# Shaping a nanobody against a Pedobacter DnaA-like protein

Our target, a DnaA-like protein from Pedobacter: MKPVHIMEMVAEVCGVTTADMQGASRLPDILFAKYITVMILTEDQTADSEIIALFPKHNRIGILYHCRDAFNDLILYNRLFKNWYLESIKRLGDD

Our starting nanobody: EVQLVESGGGVVQPGGSLRLSCVASRIPKRSRFTAWYRQTPGNQRDWLATITGMGIAVYADSVKGRFTVSRDNAKNTVYLQMNSLRPEDTALYYCRDIRNSYWGQGTLVTVSS

The site is mostly helical, with hydrophobic target residues such as Ile40, Ile89 and Leu92 beside acidic Glu43 and Asp44. The nanobody, numbered sequentially, meets it with all three CDR loops and some framework. Every structure and outcome here is computed rather than measured.

Each design edits the best so far, which we call the template. Edited residues are always the binder's.

## 1. Position 32

We begin with lysine in place of Arg32, a CDR1 residue resting against target Gln45. Predicted affinity is essentially unchanged, and the template stays. Lysine leans toward target Glu43 instead, so either long, positive side chain seems acceptable.

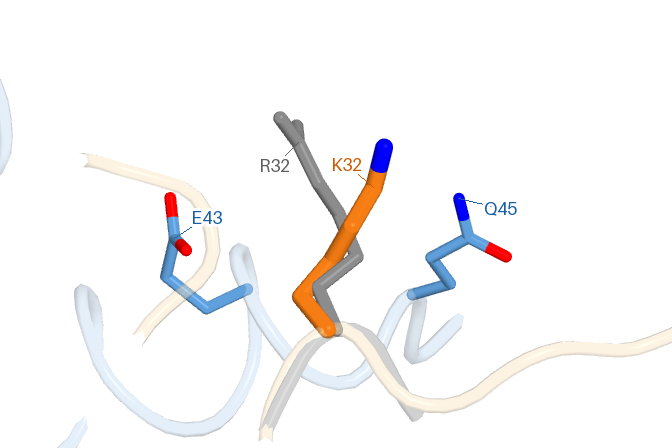
Lysine in place of Arg32 near target Glu43 and Gln45, with the old side chain gray, the new one orange and target residues blue. The close-ups each come from a single predicted structure, whose polar contacts are dashed; a bond that most other predictions lack is treated as absent in the text.

## 2. Position 52

Next comes aspartate in place of Thr52, which touches target Ile89 from CDR2. The modelled interaction gets stronger, and this becomes the template. Aspartate lies against target Tyr85 and hydrogen-bonds to it, while binder Trp47 and Ile56 gain contacts. These gains apparently outweigh the like charge of nearby target Glu43.

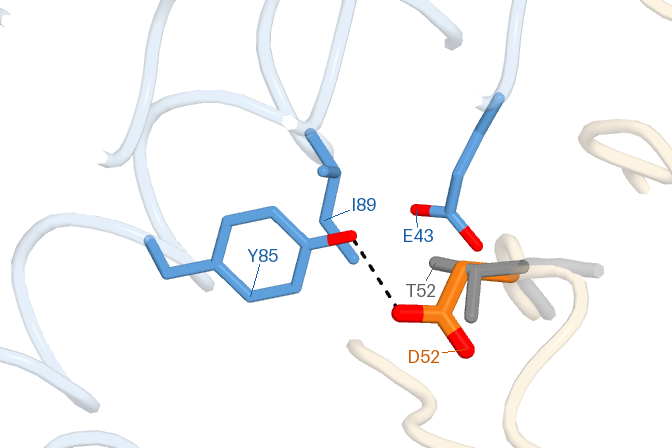
Aspartate in place of Thr52, with target Glu43, Tyr85 and Ile89.

## 3. Positions 32, 52 and 99

Now we put histidine in place of Arg32, glutamate in place of Asp52 and asparagine in place of Arg99. The old residues contact target Gln45, Tyr85 and Asp44, respectively, the last through a salt bridge. The design ranks far worse, with no reliable placement on the target. Losing positive charge while lengthening an acid near target Glu43 could be responsible, but we cannot separate the edits.

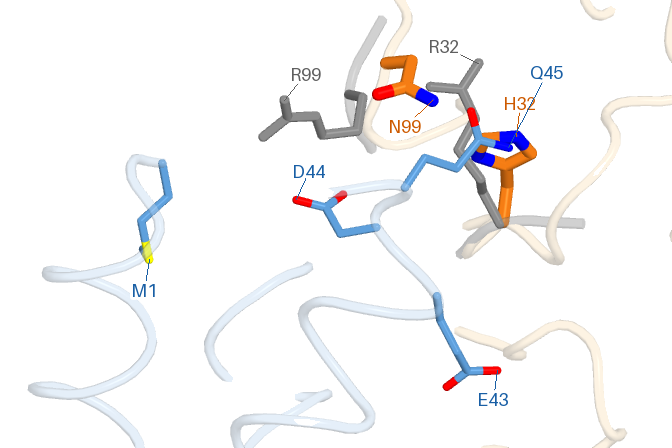
Asparagine in place of Arg99 and histidine in place of Arg32, overlaid on the template's pose near target Met1, Glu43, Asp44 and Gln45.

## 4. Position 99

Consider lysine in place of Arg99, the CDR3 residue that pairs with target Asp44 and reaches the backbone of target Met1. This edit is expected to enhance affinity, and we carry it forward. Lysine gives up the salt bridge and hydrogen-bonds to Asp44's backbone. Its slimmer tip may fit better while keeping positive charge near the acidic patch.

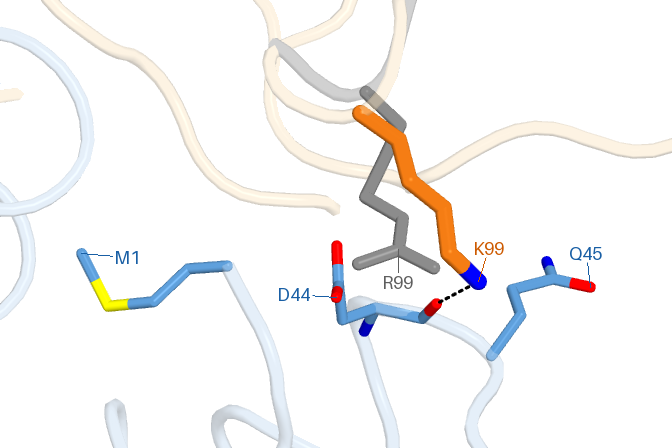
Lysine in place of Arg99, with target Met1, Asp44 and Gln45.

## 5. Position 98

Next door, we try leucine in place of Ile98, which sits against target Leu92. The ranking holds steady, so we keep the template. Leucine also reaches target Gly93, but these similar hydrophobic side chains appear interchangeable.

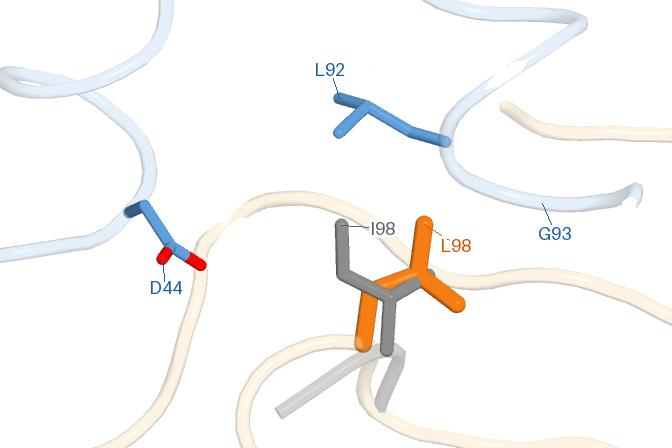
Leucine in place of Ile98, with target Asp44, Leu92 and Gly93.

## 6. Positions 31, 32 and 98

This design has histidine in place of both Ser31 and Arg32, and tyrosine in place of Ile98. The serine hydrogen-bonds to target Asp44, the arginine contacts target Glu43 and the isoleucine meets target Leu92. Together, the edits are expected to reduce affinity. Tyrosine adds a bond to target Gly93's backbone, but His31 only grazes the surface, and binder Tyr37 and Lys99 lose hydrogen bonds. Those losses may outweigh the gains.

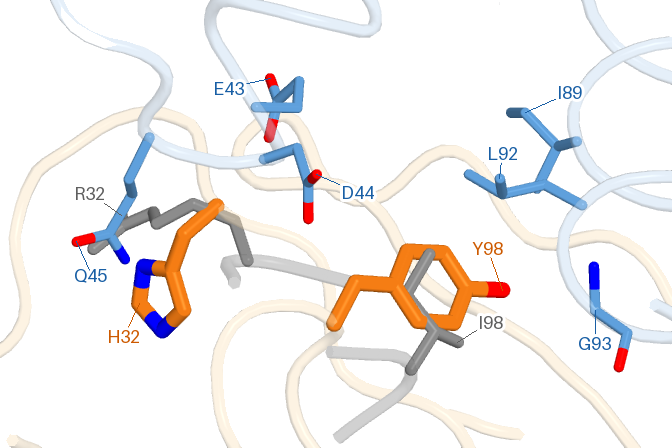
Tyrosine in place of Ile98 and histidine in place of Arg32, with target Glu43, Asp44, Gln45, Ile89, Leu92 and Gly93.

## 7. Positions 29, 58 and 98

Here we have glutamine in place of Lys29, alanine in place of Val58 and leucine in place of Ile98. The lysine skims target Gln45, the valine meets target Leu86, Ile89 and Lys90, and the isoleucine touches target Leu92. The design ranks better, and all three edits enter the template.

Gln29 bonds to Gln45 through its backbone, and alanine keeps valine's partners with less bulk. Since leucine alone was neutral, the other edits may matter more, though neither is isolated.

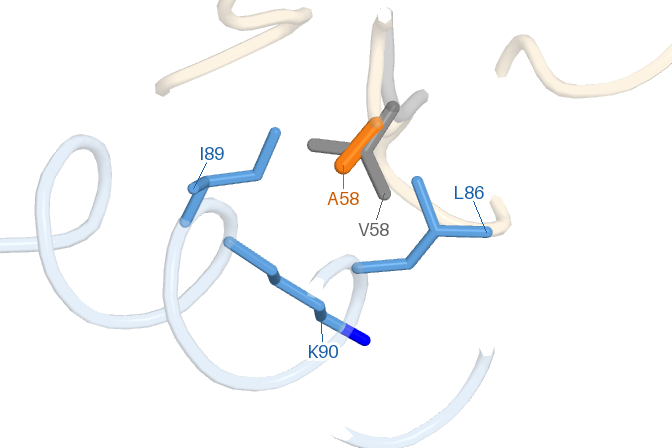
Alanine in place of Val58, with target Leu86, Ile89 and Lys90.

## 8. Position 31

What about arginine in place of Ser31, the hydrogen-bond partner of target Asp44? The modelled interaction gets weaker. Arginine merely brushes target Gln45, and binder Arg32 and Gly53 lose backbone bonds to target Glu43. Despite its complementary charge, it is probably too large for serine's spot.

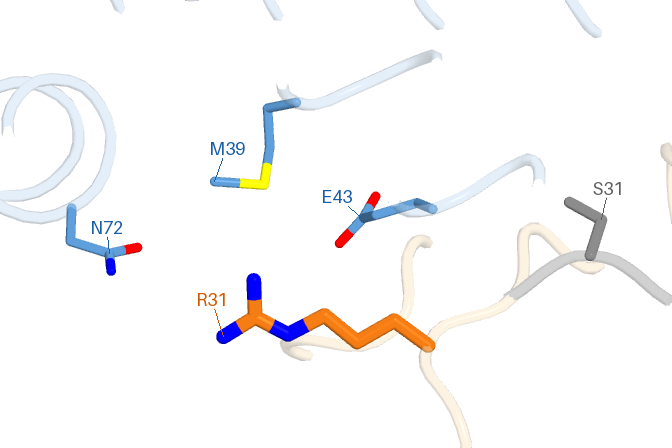
Arginine in place of Ser31, with the old binder overlaid on the new pose near target Met39, Glu43 and Asn72.

## 9. Positions 30, 54 and 98

We combine lysine in place of Arg30, isoleucine in place of Met54 and phenylalanine in place of Leu98. The originals contact target Gln45, Phe71 and Leu92, respectively. This combination ranks worse. Phenylalanine keeps leucine's partners, but Lys30 lacks the backbone bond to Gln45, Ile54 trades Phe71 for target Met39, and binder Asp52 loses its packing against target Tyr85. Any of these could contribute.

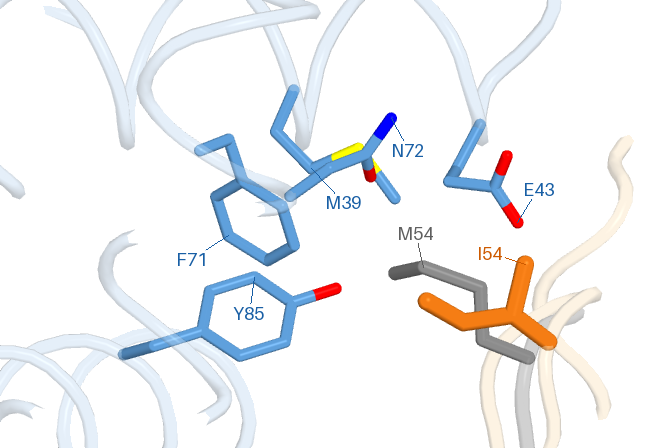
Isoleucine in place of Met54, with target Met39, Glu43, Phe71, Asn72 and Tyr85.

## 10. Position 33

Now take tryptophan in place of Phe33, which nestles among target Ile40, Glu43, Asp44, Ile89 and Leu92. The edit is expected to reduce affinity sharply. Tryptophan keeps those neighbours and adds target Tyr85, so the contacts explain little. The larger ring may crowd the site, since binder Ser31 loses its packing against Asp44.

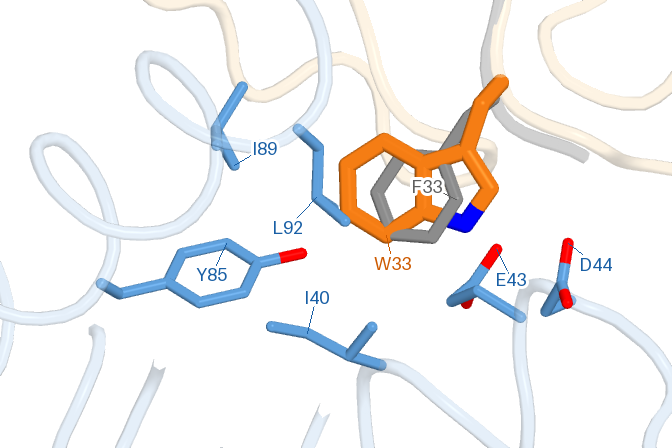
Tryptophan in place of Phe33, with target Ile40, Glu43, Asp44, Tyr85, Ile89 and Leu92.

## 11. Positions 33, 52 and 58

We put leucine in place of Phe33, asparagine in place of Asp52 and valine in place of Ala58. All three originals contact the target helix running from Tyr85 to Leu92. The modelled interaction weakens. Asparagine still bonds to Tyr85 and valine keeps alanine's partners, but leucine loses target Ile40, Asp44 and Leu92. An underfilled hydrophobic patch is one plausible cause.

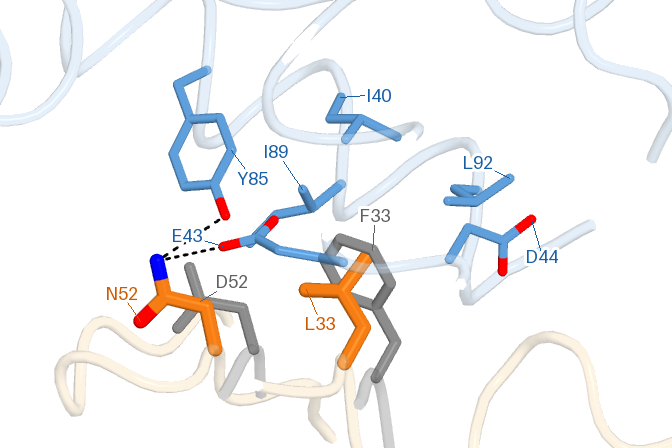
Leucine in place of Phe33 and asparagine in place of Asp52, with target Ile40, Glu43, Asp44, Tyr85, Ile89 and Leu92.

## 12. Positions 32, 33 and 99

This time it is tyrosine in place of Arg32, leucine in place of Phe33 and arginine in place of Lys99. The old residues gather around target Glu43 and Asp44, with Phe33 also covering the hydrophobic patch. The result ranks worse. Positions 32 and 99 keep their hydrogen bonds, while leucine retains only Glu43. The missing ring is again a suspect, though not the only one.

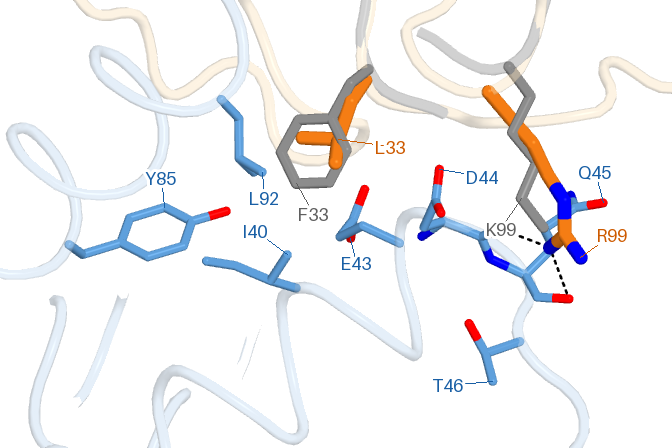
Leucine in place of Phe33 and arginine in place of Lys99, with target Ile40, Glu43, Asp44, Gln45, Thr46, Tyr85 and Leu92.

## 13. Positions 58, 99 and 101

Next are valine in place of Ala58, arginine in place of Lys99 and asparagine in place of Ser101. Alanine sits by target Leu86, Ile89 and Lys90, lysine bonds to target Asp44, and serine has no lasting partner. Predicted affinity falls. Valine meets the same residues, arginine regains its salt bridge, and asparagine stays unengaged. The added bulk may shift the binder, whose Ser31 and Trp47 lose contacts.

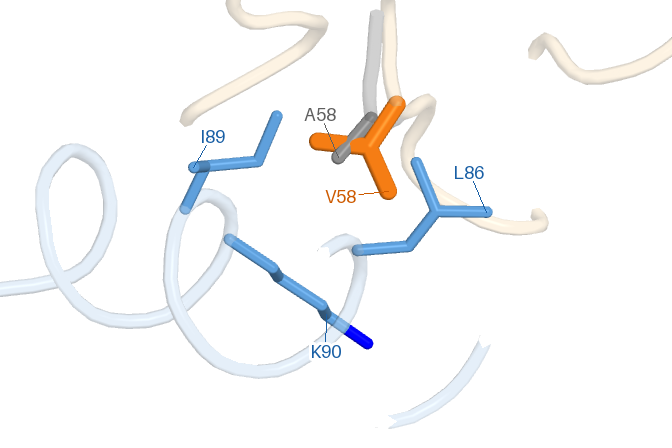
Valine in place of Ala58, with target Leu86, Ile89 and Lys90.

## 14. Positions 50, 52 and 59

Within CDR2, we try serine in place of both Thr50 and Asp52, and lysine in place of Tyr59. Aspartate bonds to target Tyr85, while the other two originals only graze the target. The modelled interaction gets much weaker. Ser52 keeps the bond but not the packing, Lys59 finds no steady partner, and CDR1 loses bonds to target Glu43 and Asp44. The Tyr85 bond alone seems insufficient.

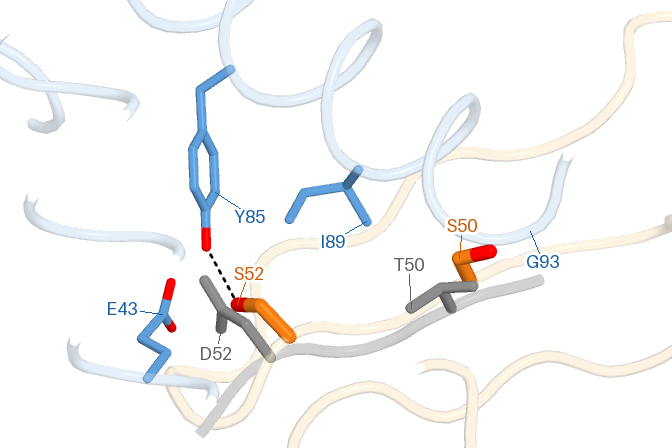
Serine in place of Asp52 and of Thr50, with target Glu43, Tyr85, Ile89 and Gly93.

## 15. Positions 30, 33 and 53

Here come tyrosine in place of Arg30, tryptophan in place of Phe33 and arginine in place of Gly53. Phe33 covers the hydrophobic patch, while the backbones of Arg30 and Gly53 bond to target Gln45 and Glu43, respectively. The design ranks far worse. Both bonds disappear, along with binder Ser31's hold on target Asp44. Tryptophan alone was already costly, so the other edits' effects remain uncertain.

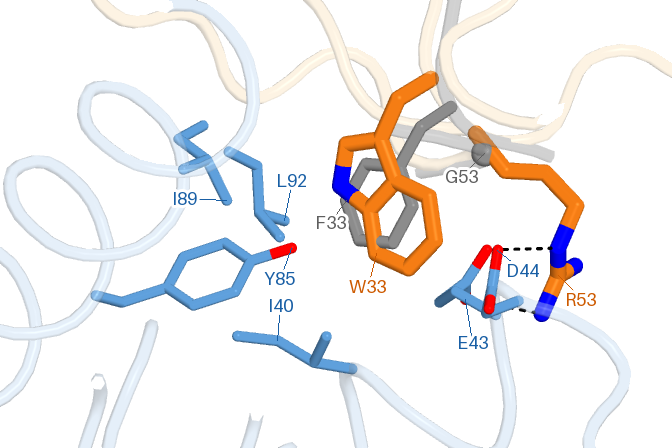
Tryptophan in place of Phe33 and arginine in place of Gly53, with target Ile40, Glu43, Asp44, Tyr85, Ile89 and Leu92.

## 16. Position 58

We try asparagine in place of Ala58, which faces target Leu86, Ile89 and Lys90. Expected affinity drops steeply, and no dependable binding arrangement emerges. With no contacts to read, we can only infer that a polar amide suits this largely nonpolar spot poorly.

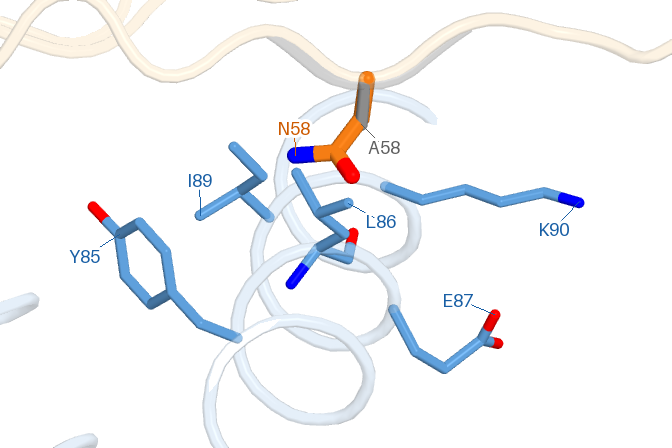
Asparagine in place of Ala58, overlaid on the template's pose near target Tyr85, Leu86, Glu87, Ile89 and Lys90.

## 17. Position 52

Now consider valine in place of Asp52, the partner of target Tyr85. The modelled interaction becomes far weaker. Valine cannot hydrogen-bond through its side chain and settles against target Ile89, as the original threonine did. Hydrophobic contact apparently cannot replace aspartate's polar fit.

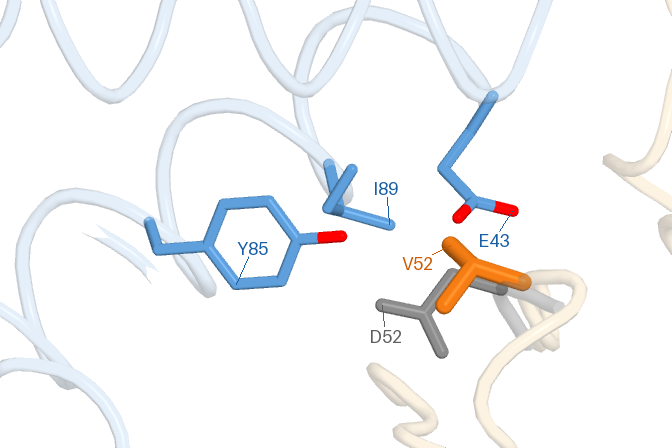
Valine in place of Asp52, with target Glu43, Tyr85 and Ile89.

## 18. Positions 32, 98 and 99

We make lysine in place of Arg32, isoleucine in place of Leu98 and arginine in place of Lys99. The originals contact target Glu43, Leu92 and Asp44, respectively. The ranking hardly moves, and the template stays. Those partners are all retained, with arginine salt-bridging to Asp44. Lysine's earlier advantage at 99 may therefore depend on its surroundings.

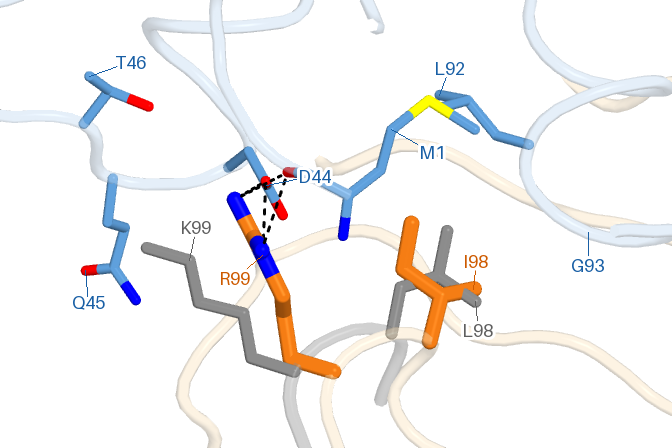
Arginine in place of Lys99 and isoleucine in place of Leu98, with target Met1, Asp44, Gln45, Thr46, Leu92 and Gly93.

## What this target wants

The best is design 7, which carries Gln29, Asp52, Ala58, Leu98 and Lys99. It ranks far better than the start, with a confidently modelled interface.

Its sequence: EVQLVESGGGVVQPGGSLRLSCVASRIPQRSRFTAWYRQTPGNQRDWLATIDGMGIAAYADSVKGRFTVSRDNAKNTVYLQMNSLRPEDTALYYCRDLKNSYWGQGTLVTVSS

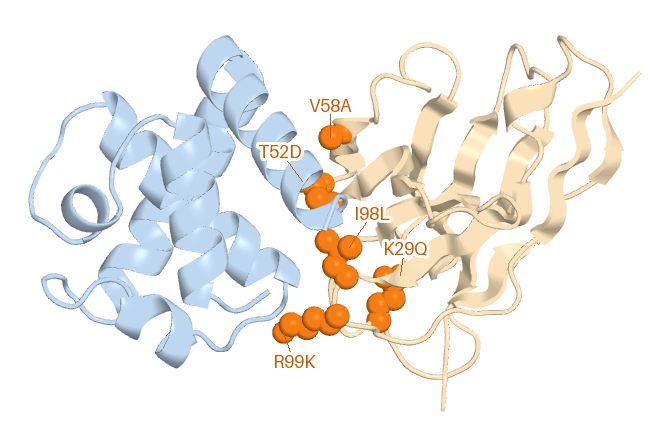
The final complex, with the target pale blue, the binder pale orange and the side chains that differ from the start as orange spheres.

The predictions favor phenylalanine at binder position 33, against target Ile40, Ile89 and Leu92, and aspartate at 52, bonded to target Tyr85. Position 58 suits a small nonpolar side chain, and 98 takes leucine or isoleucine.

Along target Glu43, Asp44 and Gln45, they favor a small hydrogen-bonding serine at binder position 31 and intact backbone bonds from CDR1 and Gly53. Lysine or arginine serves at 32, and lysine has a context-dependent edge at 99.

The clearest things to avoid, by these predictions, are tryptophan at 33, valine at 52, asparagine at 58 and arginine at 31. Extra bulk or complementary charge seems to offer little here if it disturbs the neighbouring contacts.